# Reading an Antibody Interface One Substitution at a Time

The target was a DUF3850 domain-containing protein from Gammaproteobacteria, and the sequence shown may be one domain of it. The binder was an antibody Fv, a heavy and a light variable domain. Structures and outcomes alike were computed with a structure prediction model, and nothing was measured in the lab.

Target sequence: MKKHELKIDSILYKAVRTGVKTAEIRKDDRNYQVGDILIFSPVDNLTQKSVSPDFCCREVTHKLDGGQYGIEKGYCLLSMKNI

Starting design, heavy then light: VH: QVQLPESGPRLVKPSETLSLTCSVSGESIKELLVYWTWIRQHPGKGLEWIGNIRYFGAAAYSPSLKTRLTISIDTSKNQFYLRLNSATAADTAVYYCAREKPAILLPRYIEPKEVVWGQGTTVTVSS VL: DIVMTQSPLSLPVTPGEPASISCRSSQSLLDSNGYNALDWYLQKPGQSPQLLIYLASNRASGVPDRFSGSGSGTYFTLKISRVEAEDVGVYYCMQSLESPYTFGQGTKVEIK

In silico complex, binder last:
């Protein structure tokens, strides 16, 4: 089980935090695995500066490797949930 | 065992800057899932959250203090700081720093909430 | 800001008897995960506050099982099943749902 700190645009952060956004597309440069913990921190998309100290955590429940279904090779689709 | 002694001047003159240091011992201030927090307690009154900071410098401030308030962190010294400009008598209080680790309740990863408070330091703003 | 209101503000108790403290919030503390972001703290005389209960009903580490929390949404209760002399002090509820985090006024528990 690895913990991954991820910066995310503040609008998308709000969607994760409220439970509306349950999937994340990322370049697979961290070798994400099912059971890993994603730690999201909100940033301003333009400046990349943090907008608050807040964070939320999600557990990866499924990983779809890229190179299929319109997802570029080297990327992955991560399904995630809280409780 | 984590300890969080607060230090700084105990008497501050009106209009001057109130500055406090929280020195963290027993663990690294770089902990991933921790808020480094300032809280104060006015004489004979309850607790007031002042603000917090993450190890990489992202901070949040109480709106009532925001225009005068800076919270900062120095990971190389394992310390975080409170700076409150333009002090008034209303800022007289006991100031606490705290380590707040929020609860994380995921299907296979469970962390209970933990909060460790410093001992508190009294700051008086008076002529 | 979320306003937290405690009742009673003063609670004289007899050792061995139960005690109950309530806390109301100006808006729901239920988060998107279904948990209530409501904590209880005790500040014993001359000490820093200590966490008793988090997420409305979970006891913090080392807290005796005579302490219990309940409630949801906007109304919460801390109960002490049998008060002991070391339970005196000021009890605070706090919401941790959104910044600025806010405390109730405190309930002073003392032996009568």
């Amino acid at each position: 089980m690895k913990k991954h700190e991820l910066k995310i645009d503040s609008i998308l952060y709000k969607a994760v935090r409220t439970g509306v956004k349950t999937a994340e597309i990322r370049k697979d440069d961290r070798n994400y695995q099912v059971g890993d913990i994603l730690i999201f921190s909100p940033v301003d998309n333009l400046t990349q500066k943090s907008v608050s100290p807040d964070f939320c955590c999600r557990e990866v429940t499924h990983k779809l490797d890229g190179g299929q279904y319109g997802i570029e090779k080297g990327y992955c689709l991560l399904s995630m949930k809280n409780i | 065992q984590v300890q969080l002694p607060e230090s700084g001047p105990r008497l501050v003159k009106p209009s001057e800057t109130l500055s406090l240091t929280c020195s963290v011992s027993g663990e690294s201030i770089k902990e991933l899932l921790v808020y480094w927090t300032w809280i104060r307690q006015h004489p004979g009154k309850g607790l007031e959250w002042i603000g917090n900071i993450r190890y990489f410098g992202a901070a949040a401030y109480s709106p009532s203090l925001k225009t005068r308030l800076t919270i900062s962190i120095d990971t190389s010294k394992n310390q975080f700081y409170l700076r409150l400009n333009s002090a008034t008598a209303a800022d007289t209080a006991v100031y606490y720093c705290a380590r707040e680790k929020p609860a994380i309740l995921l299907p296979r990863y469970i962390e209970p909430k933990e909060v460790v408070w410093g001992q508190g330091t009294t700051v008086t703003v008076s002529s | 800001d979320i306003v937290m209101t405690q009742s009673p503000l003063s609670l004289p108790v007899t050792p061995g008897e139960p005690a109950s403290i309530s806390c109301r919030s100006s808006q729901s503390l239920l988060d998107s995960n279904g948990y209530n972001a409501l904590d209880w703290y005790l500040q014993k005389p001359g000490q820093s506050p200590q966490l008793l209960i988090y997420l409305a009903s979970n006891r913090a580490s080392g807290v005796p099982d005579r302490f219990s929390g309940s409630g949801s949404g906007t109304y919460f209760t801390l109960k002490i099943s049998r008060v002991e002399a070391e339970d005196v002090g000021v009890y605070y509820c706090m919401q941790s749902l959104e910044s600025p985090y806010t405390f109730g006024q405190g309930t002073k528990v003392e032996i009568k």

Residues are numbered sequentially along each chain as shown, not by an antibody numbering scheme.

In its modelled pose, the starting design relied mostly on its heavy chain. In CDR-H1, heavy Leu33 packed against target Ile39 and Phe55, and heavy Tyr35 lay against target Pro53, Asp54 and Phe55. In CDR-H2, heavy Arg54 hydrogen-bonded to the backbone of target Pro53, while heavy Tyr55 hydrogen-bonded to target Glu5. Heavy Ala58 and Ala60 both rested on target Pro53.

The long CDR-H3 reached across target strands and the C-terminal end. Heavy Leu106 and Pro107 made nonpolar contacts there, and heavy Arg108 formed a salt bridge with target Glu59. The light chain added a smaller contact through CDR-L1, where light Ser32, Asn33 and Tyr35 met target residues including Arg17, Asn82 and Ile83.

Each step below made one substitution in the running best, which was replaced only when a variant had higher predicted affinity.

## 1. Heavy Leu33→Phe

The first substitution was in CDR-H1. Heavy Leu33 packed against target Ile39 and Phe55, a nonpolar patch, and Phe offered a larger, aromatic side chain in its place.

Predicted affinity was far lower, so the starting design remained the running best. The model no longer placed the antibody with any confidence, which leaves no new contacts to interpret. Phe is as nonpolar as Leu but bulkier, so a lack of room is a plausible reason.

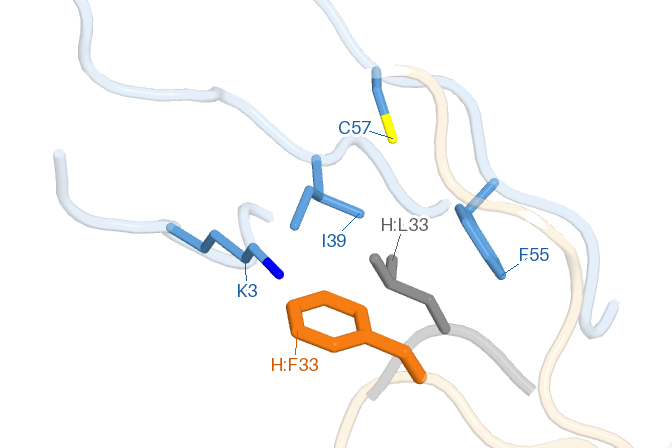
Close-up of heavy Leu33→Phe, with the old side chain in gray, the new one in orange, and target residues Lys3, Ile39, Phe55 and Cys57 in blue. In every panel, a dashed line is a polar contact in that particular model; the description keeps to bonds found in a majority of the models.

## 2. Heavy Tyr35→Phe

Also in CDR-H1, heavy Tyr35 packed against target Pro53, Asp54 and Phe55. Substituting Phe removed only the hydroxyl group and kept the aromatic ring.

Predicted binding was about the same, and the running best did not change. Phe35 kept all three contacts, although the salt bridge between heavy Arg108 and target Glu59, elsewhere in the interface, was no longer seen. The ring probably supplied most of what this position contributed.

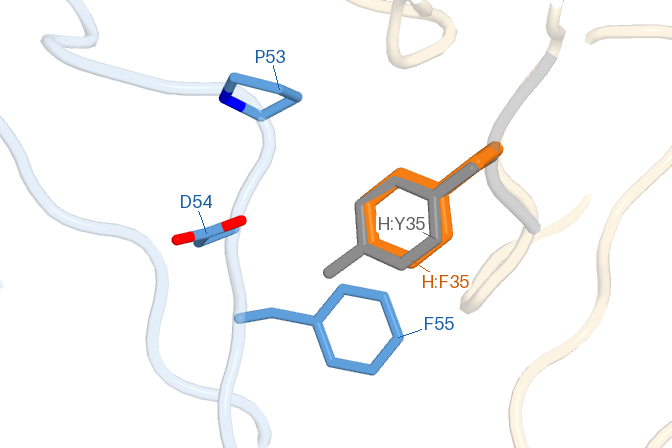
Close-up of heavy Tyr35→Phe, with target residues Pro53, Asp54 and Phe55.

## 3. Heavy Tyr55→Phe

The same kind of substitution was made in CDR-H2. Here heavy Tyr55 both hydrogen-bonded to target Glu5 and packed against it.

This time predicted affinity fell dramatically, and the starting design was kept. The model gave no trustworthy placement for the variant. Phe cannot hydrogen-bond through its side chain, so it would have left the charged Glu5 without that polar partner, which may explain the loss.

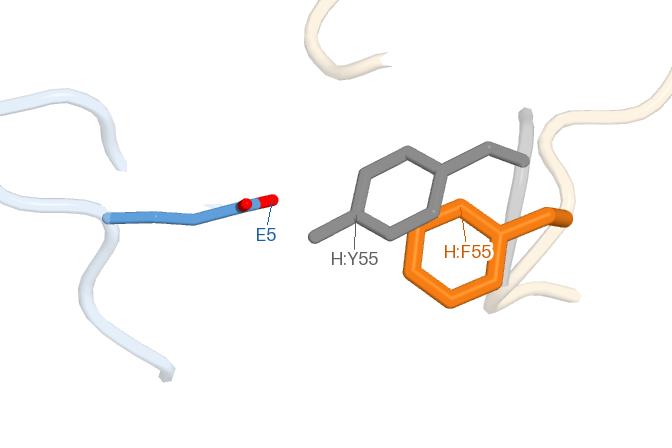
Close-up of heavy Tyr55→Phe, with target residue Glu5.

## 4. Heavy Pro102→Met

Heavy Pro102, in CDR-H3, packed against target Phe55. Met is also nonpolar, but its side chain is longer and more flexible.

Predicted affinity was higher, and the Met102 design became the running best. Met102 kept the contact with target Phe55, and heavy Tyr35 gained a hydrogen bond to the backbone of target Pro53. Two contacts disappeared: heavy Ile104 with target Cys57, and light Tyr35 with target Ile83. A flexible nonpolar chain may simply suit the aromatic Phe55 better, though the contact list alone does not prove it.

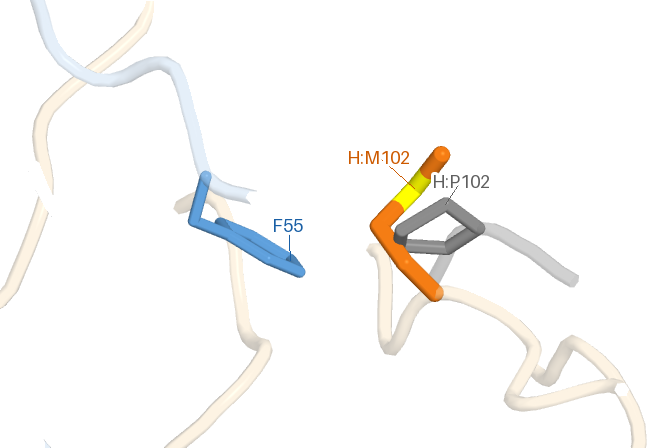
Close-up of heavy Pro102→Met, with target residue Phe55.

## 5. Heavy Ala60→Pro

Heavy Ala60, in CDR-H2, made a small contact with target Pro53. The substitution replaced it with the more rigid Pro.

Predicted binding was much weaker, and the Met102 design stayed in place. The whole pose shifted, and Pro60 now only grazed target Val51. Heavy Arg54 lost its hydrogen bond to the backbone of target Pro53, and heavy Tyr35 lost its packing against target Phe55. New contacts elsewhere, including one between light Ser32 and target Arg17, did not make up for this. Proline restricts the backbone, which may have disturbed the loop.

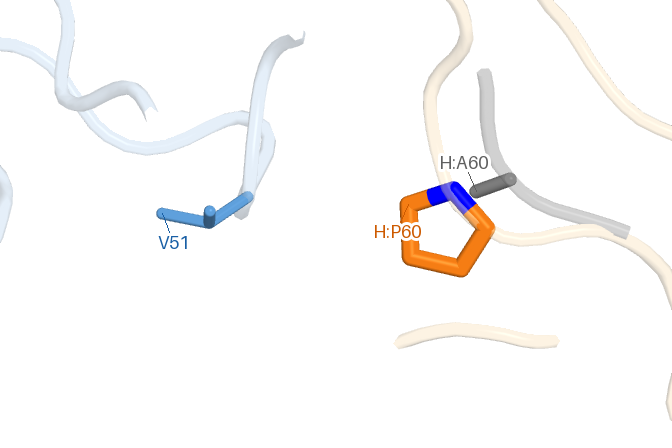
Close-up of heavy Ala60→Pro, the old binder laid onto the new pose, with target residue Val51.

## 6. Heavy Phe56→Gly

Heavy Phe56, also in CDR-H2, had only light contact with target Glu5, Ser41 and Ser50. Gly removed its side chain altogether.

The result was a large drop in predicted affinity, and the running best was unchanged. Gly56 kept only a faint touch on target Ser50. Next to it, heavy Tyr55 lost both its hydrogen bond to target Glu5 and its packing there. Heavy Arg54 gained hydrogen bonds to target Ser41 and to the backbone of target Asp54, yet the prediction still worsened. Losing the aromatic bulk, perhaps along with some order in the loop, is a likely cause.

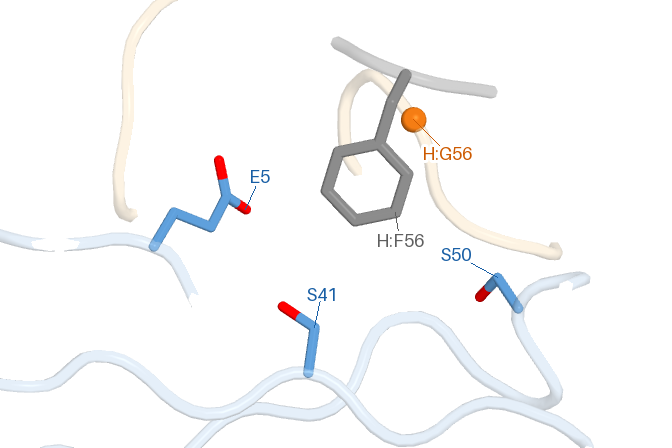
Close-up of heavy Phe56→Gly, with target residues Glu5, Ser41 and Ser50.

## 7. Heavy Tyr35→Phe, with Met102 present

This substitution was now made in a different background. With Met102 in place, heavy Tyr35 packed against target Pro53 and Phe55 and also hydrogen-bonded to the backbone of Pro53.

Predicted affinity was essentially unchanged, so Tyr35 was retained. Phe35 kept the packing and lost the hydrogen bond. That bond apparently added little to the prediction.

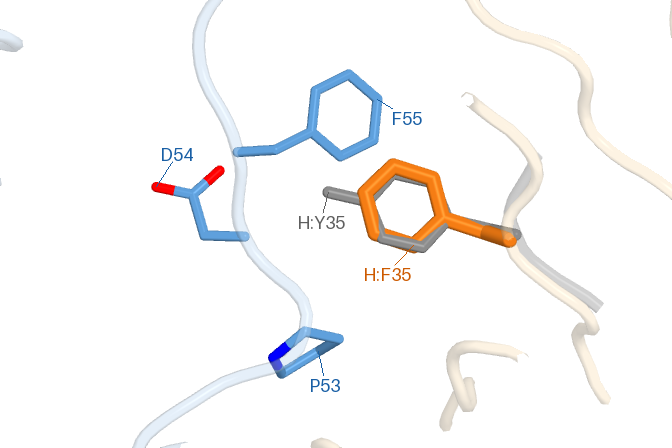
Close-up of heavy Tyr35→Phe in the Met102 design, with target residues Pro53, Asp54 and Phe55.

## 8. Heavy Leu33→Lys

Heavy Leu33 now packed against target Lys3 as well as Ile39 and Phe55. Lys brought a long, positively charged side chain to this spot.

Predicted binding became far weaker, and the running best stood. Once again the model could not settle on a placement. A positive charge beside nonpolar residues and the target's own Lys3 is a poor chemical match, which probably contributed.

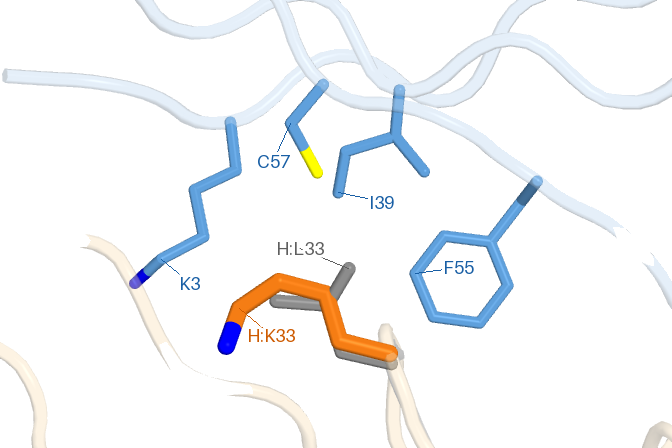
Close-up of heavy Leu33→Lys, with target residues Lys3, Ile39, Phe55 and Cys57.

## 9. Heavy Tyr55→Lys

Heavy Tyr55 still hydrogen-bonded to target Glu5 and packed against it. Lys exchanged the aromatic ring for a positive charge.

Predicted affinity increased, and the design with both Met102 and Lys55 became the running best. Lys55 formed a salt bridge with target Glu5, while heavy Arg54 gave up its own salt bridge with that residue. Arg54 instead hydrogen-bonded to target Ser41 and the backbone of target Asp54. Heavy Leu32 gained packing against target Lys3, while heavy Tyr35 lost its hydrogen bond to the backbone of Pro53 and heavy Ala58 its contact with Pro53. Opposite charges meeting at Glu5 offer the simplest explanation for the gain.

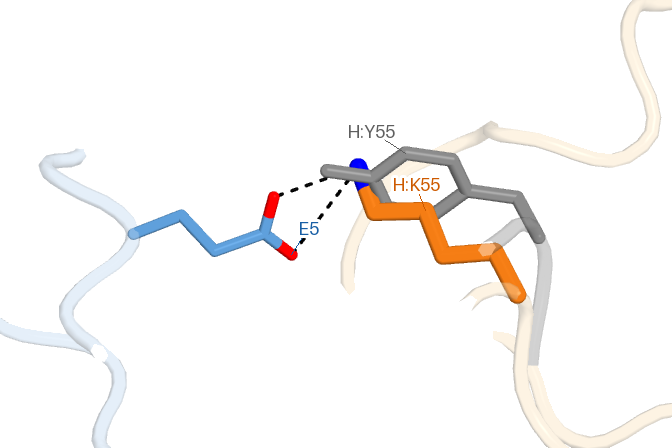
Close-up of heavy Tyr55→Lys, with target residue Glu5.

## 10. Heavy Tyr35→Phe, with Met102 and Lys55 present

In the new running best, heavy Tyr35 packed against target Pro53 and Phe55 and made no hydrogen bond. The substitution again removed only its hydroxyl.

No meaningful change in predicted binding followed, and the running best kept Tyr35. Phe35 held the same two contacts and added one with target Asp54. In all three backgrounds, then, an aromatic ring appeared to be enough here.

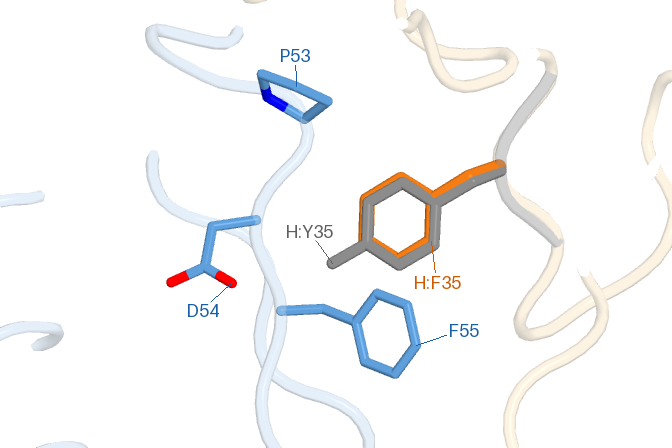
Close-up of heavy Tyr35→Phe in the Met102 and Lys55 design, with target residues Pro53, Asp54 and Phe55.

## 11. Heavy Arg54→Lys

Heavy Arg54 was now among the busiest residues in the interface. It hydrogen-bonded to target Ser41 and to the backbone of target Pro53 and Asp54, and it packed against target Pro53 and Phe55. Lys kept the positive charge but offered a smaller polar group.

Predicted affinity was much lower, and Arg54 was kept. No reliable placement emerged. Charge alone was evidently not sufficient; Arg can form more hydrogen bonds at once than Lys, which may be what mattered.

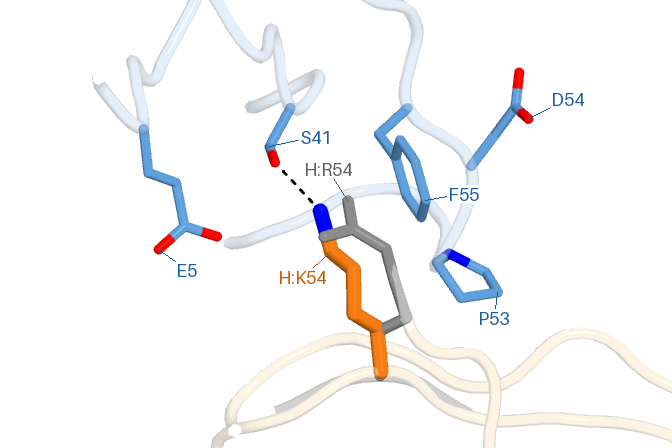
Close-up of heavy Arg54→Lys, with target residues Glu5, Ser41, Pro53, Asp54 and Phe55.

## 12. Heavy Tyr109→Ser

Heavy Tyr109, in CDR-H3, packed against target Met1. Its starting contacts with target Lys3 and Ile37 were no longer present. Ser was a much smaller, polar replacement.

Predicted binding held steady, and the running best was not replaced. Ser109 made only slight contact with Met1. The large side chain seems to have contributed little at this edge of the interface.

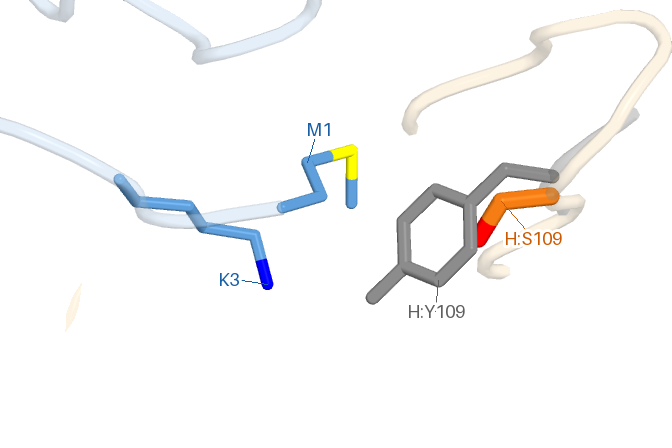
Close-up of heavy Tyr109→Ser, with target residues Met1 and Lys3.

## 13. Heavy Ile53→Tyr

Heavy Ile53, in CDR-H2, sat just within reach of target Pro53. Tyr was larger and aromatic, and it carried a hydroxyl.

A steep fall in predicted affinity followed, leaving the running best as it was. The model lost its confident placement of the antibody. Extra bulk may have been hard to fit here, even though the original contact was slight.

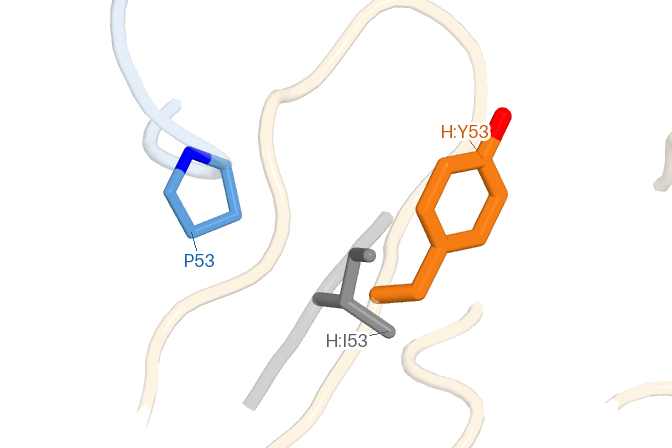
Close-up of heavy Ile53→Tyr, with target residue Pro53.

## 14. Heavy Arg54→Ile

This substitution returned to heavy Arg54, with its hydrogen bonds to target Ser41 and the backbone of Pro53 and Asp54, and its packing against Pro53 and Phe55. Ile could offer nonpolar contact but no side-chain hydrogen bonds.

Predicted affinity was lower, though the fall was less severe than with Lys, and Arg54 stayed. Ile54 kept the packing against target Pro53 and Phe55 but lost every hydrogen bond. Heavy Ala58 exchanged its contact with target Val51 for one with Pro53. The missing polar contacts are a reasonable explanation, although they do not show why Lys fared worse than Ile.

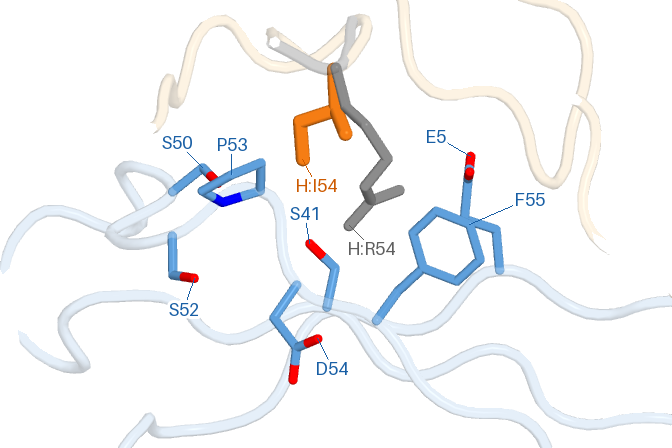
Close-up of heavy Arg54→Ile, with target residues Glu5, Ser41, Ser50, Ser52, Pro53, Asp54 and Phe55.

## 15. Heavy Ala58→Gln

Heavy Ala58, in CDR-H2, packed against target Ser50, Val51 and Ser52. Gln extended this small side chain and gave it a polar end.

Predicted binding was far weaker, and Ala58 was retained. Yet Gln58 touched the same three target residues, and no other contact was recorded as changing. The contacts therefore do not explain the result.

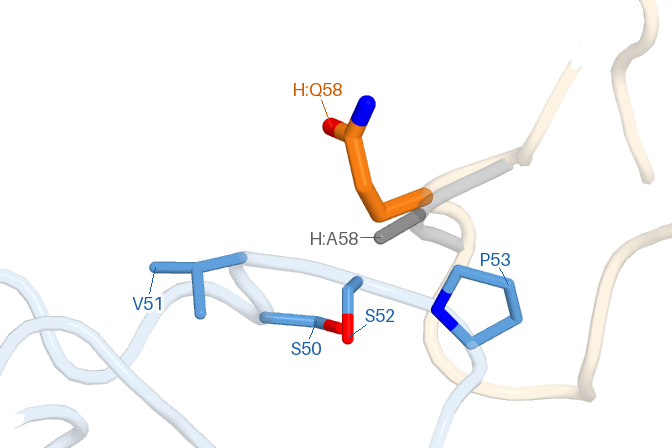
Close-up of heavy Ala58→Gln, with target residues Ser50, Val51, Ser52 and Pro53.

## 16. Heavy Phe56→Asn

In the running best, heavy Phe56 packed against target Glu5, Lys7 and Ser41, a fuller contact than it had made earlier. Asn was smaller and polar.

Predicted affinity decreased, and Phe56 was kept. Asn56 turned to target Ser50, making a hydrogen bond and packing there, but its contacts with Glu5, Lys7 and Ser41 were gone. Heavy Arg54 also lost its hydrogen bond to the backbone of target Asp54. As with Gly, the loss of aromatic surface probably hurt, and one new hydrogen bond did not compensate.

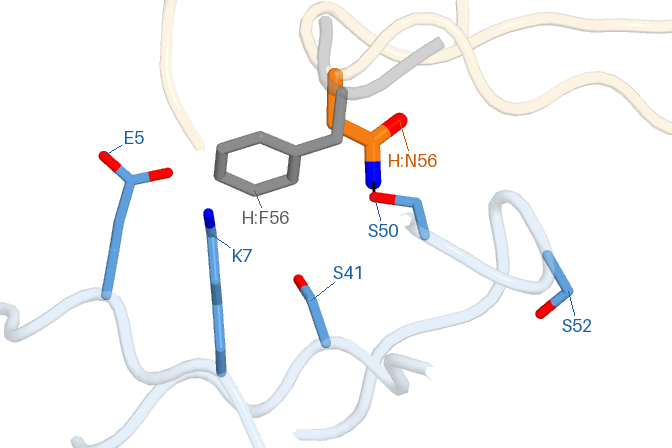
Close-up of heavy Phe56→Asn, with target residues Glu5, Lys7, Ser41, Ser50 and Ser52.

## 17. Heavy Ile104→Trp

Heavy Ile104, in CDR-H3, packed against target Lys3. Trp put a much larger aromatic side chain in its place.

Predicted affinity was far lower, so the running best survived. Trp104 actually touched more of the target, reaching Cys57 and Ile83 as well as Lys3. However, heavy Phe56 lost its contact with target Glu5, and light Asn33 lost its hydrogen bond to target Asn82. The bulk of Trp may have gained local contact at the expense of the surrounding fit.

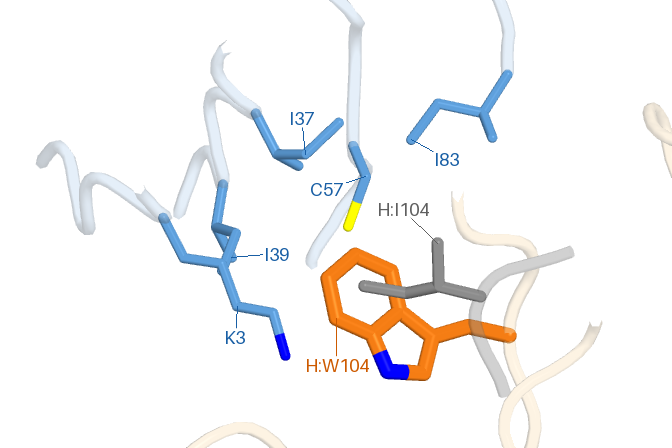
Close-up of heavy Ile104→Trp, with target residues Lys3, Ile37, Ile39, Cys57 and Ile83.

## 18. Heavy Arg54→Pro

Heavy Arg54 still made its hydrogen bonds to target Ser41 and the backbone of Pro53 and Asp54, together with its packing against Pro53 and Phe55. Pro offered a short, rigid side chain with no polar group.

Predicted binding was drastically weaker, and Arg54 remained. The model found no dependable pose. Pro could not replace Arg's hydrogen bonds, and its rigidity may have added to the problem.

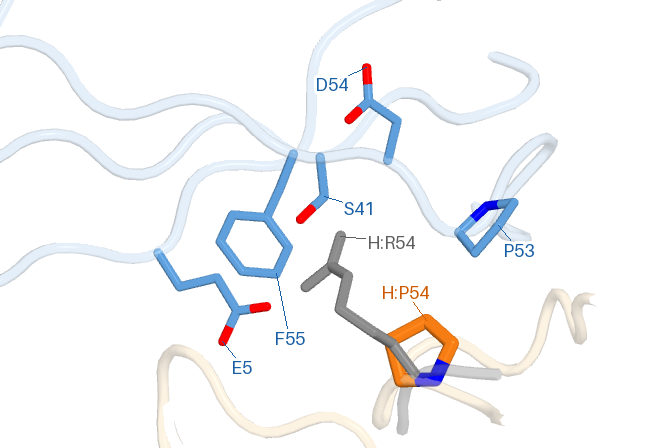
Close-up of heavy Arg54→Pro, with target residues Glu5, Ser41, Pro53, Asp54 and Phe55.

## The final design

The overall best was the design from step 9, which carried two heavy-chain substitutions, Pro102→Met and Tyr55→Lys. Its predicted affinity was far higher than that of the starting design, and its interface was modelled with confidence.

Final design, heavy then light: VH: QVQLPESGPRLVKPSETLSLTCSVSGESIKELLVYWTWIRQHPGKGLEWIGNIRKFGAAAYSPSLKTRLTISIDTSKNQFYLRLNSATAADTAVYYCAREKMAILLPRYIEPKEVVWGQGTTVTVSS VL: DIVMTQSPLSLPVTPGEPASISCRSSQSLLDSNGYNALDWYLQKPGQSPQLLIYLASNRASGVPDRFSGSGSGTYFTLKISRVEAEDVGVYYCMQSLESPYTFGQGTKVEIK

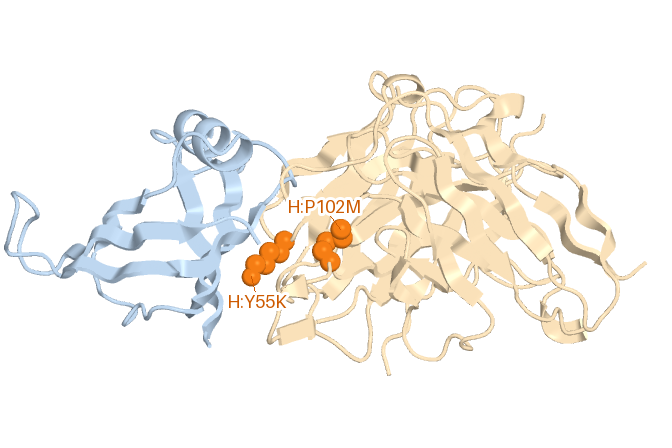
The whole final complex, with the target in pale blue, the binder in pale orange, and the side chains that differ from the start as orange spheres.

## What this target wants from a binder

The predictions favor a heavy-chain interface built around two features of the target: the charged Glu5, and the surface formed by Pro53, Asp54 and Phe55.

Heavy position 55 needs a polar partner for Glu5. Tyr served, Lys was predicted to do better, and Phe fared badly. Heavy position 54 favors Arg, which combines hydrogen bonds with packing; Lys, Ile and Pro all lowered predicted affinity, so neither charge nor nonpolar contact was enough alone. Heavy position 56 favors an aromatic Phe over Gly or Asn.

Nonpolar side chains suit the region around target Ile39 and Phe55, but size matters. Leu at heavy 33 was preferred to both the bulkier Phe and the charged Lys, and Met at heavy 102 was preferred to Pro. At heavy 35 an aromatic ring is the useful part, since Tyr and Phe were predicted to be equivalent.

What to avoid is mainly disruption of closely fitted places. Tyr at heavy 53, Gln at heavy 58, Pro at heavy 60 and Trp at heavy 104 were all strongly disfavored, though each position was tested only once and the Gln result remains unexplained. Heavy 109 was more forgiving, as Ser matched Tyr there, so it may be a place to vary for other reasons. The light chain was never altered, so its contacts with target Asn82 and Ile83 remain an untested part of the interface.

The broader lesson is that counting contacts is not enough. Trp104 touched more of the target and Gln58 touched just as much, yet both were predicted to bind far more weakly. A good substitution has to suit its neighbors as well as the residue it faces.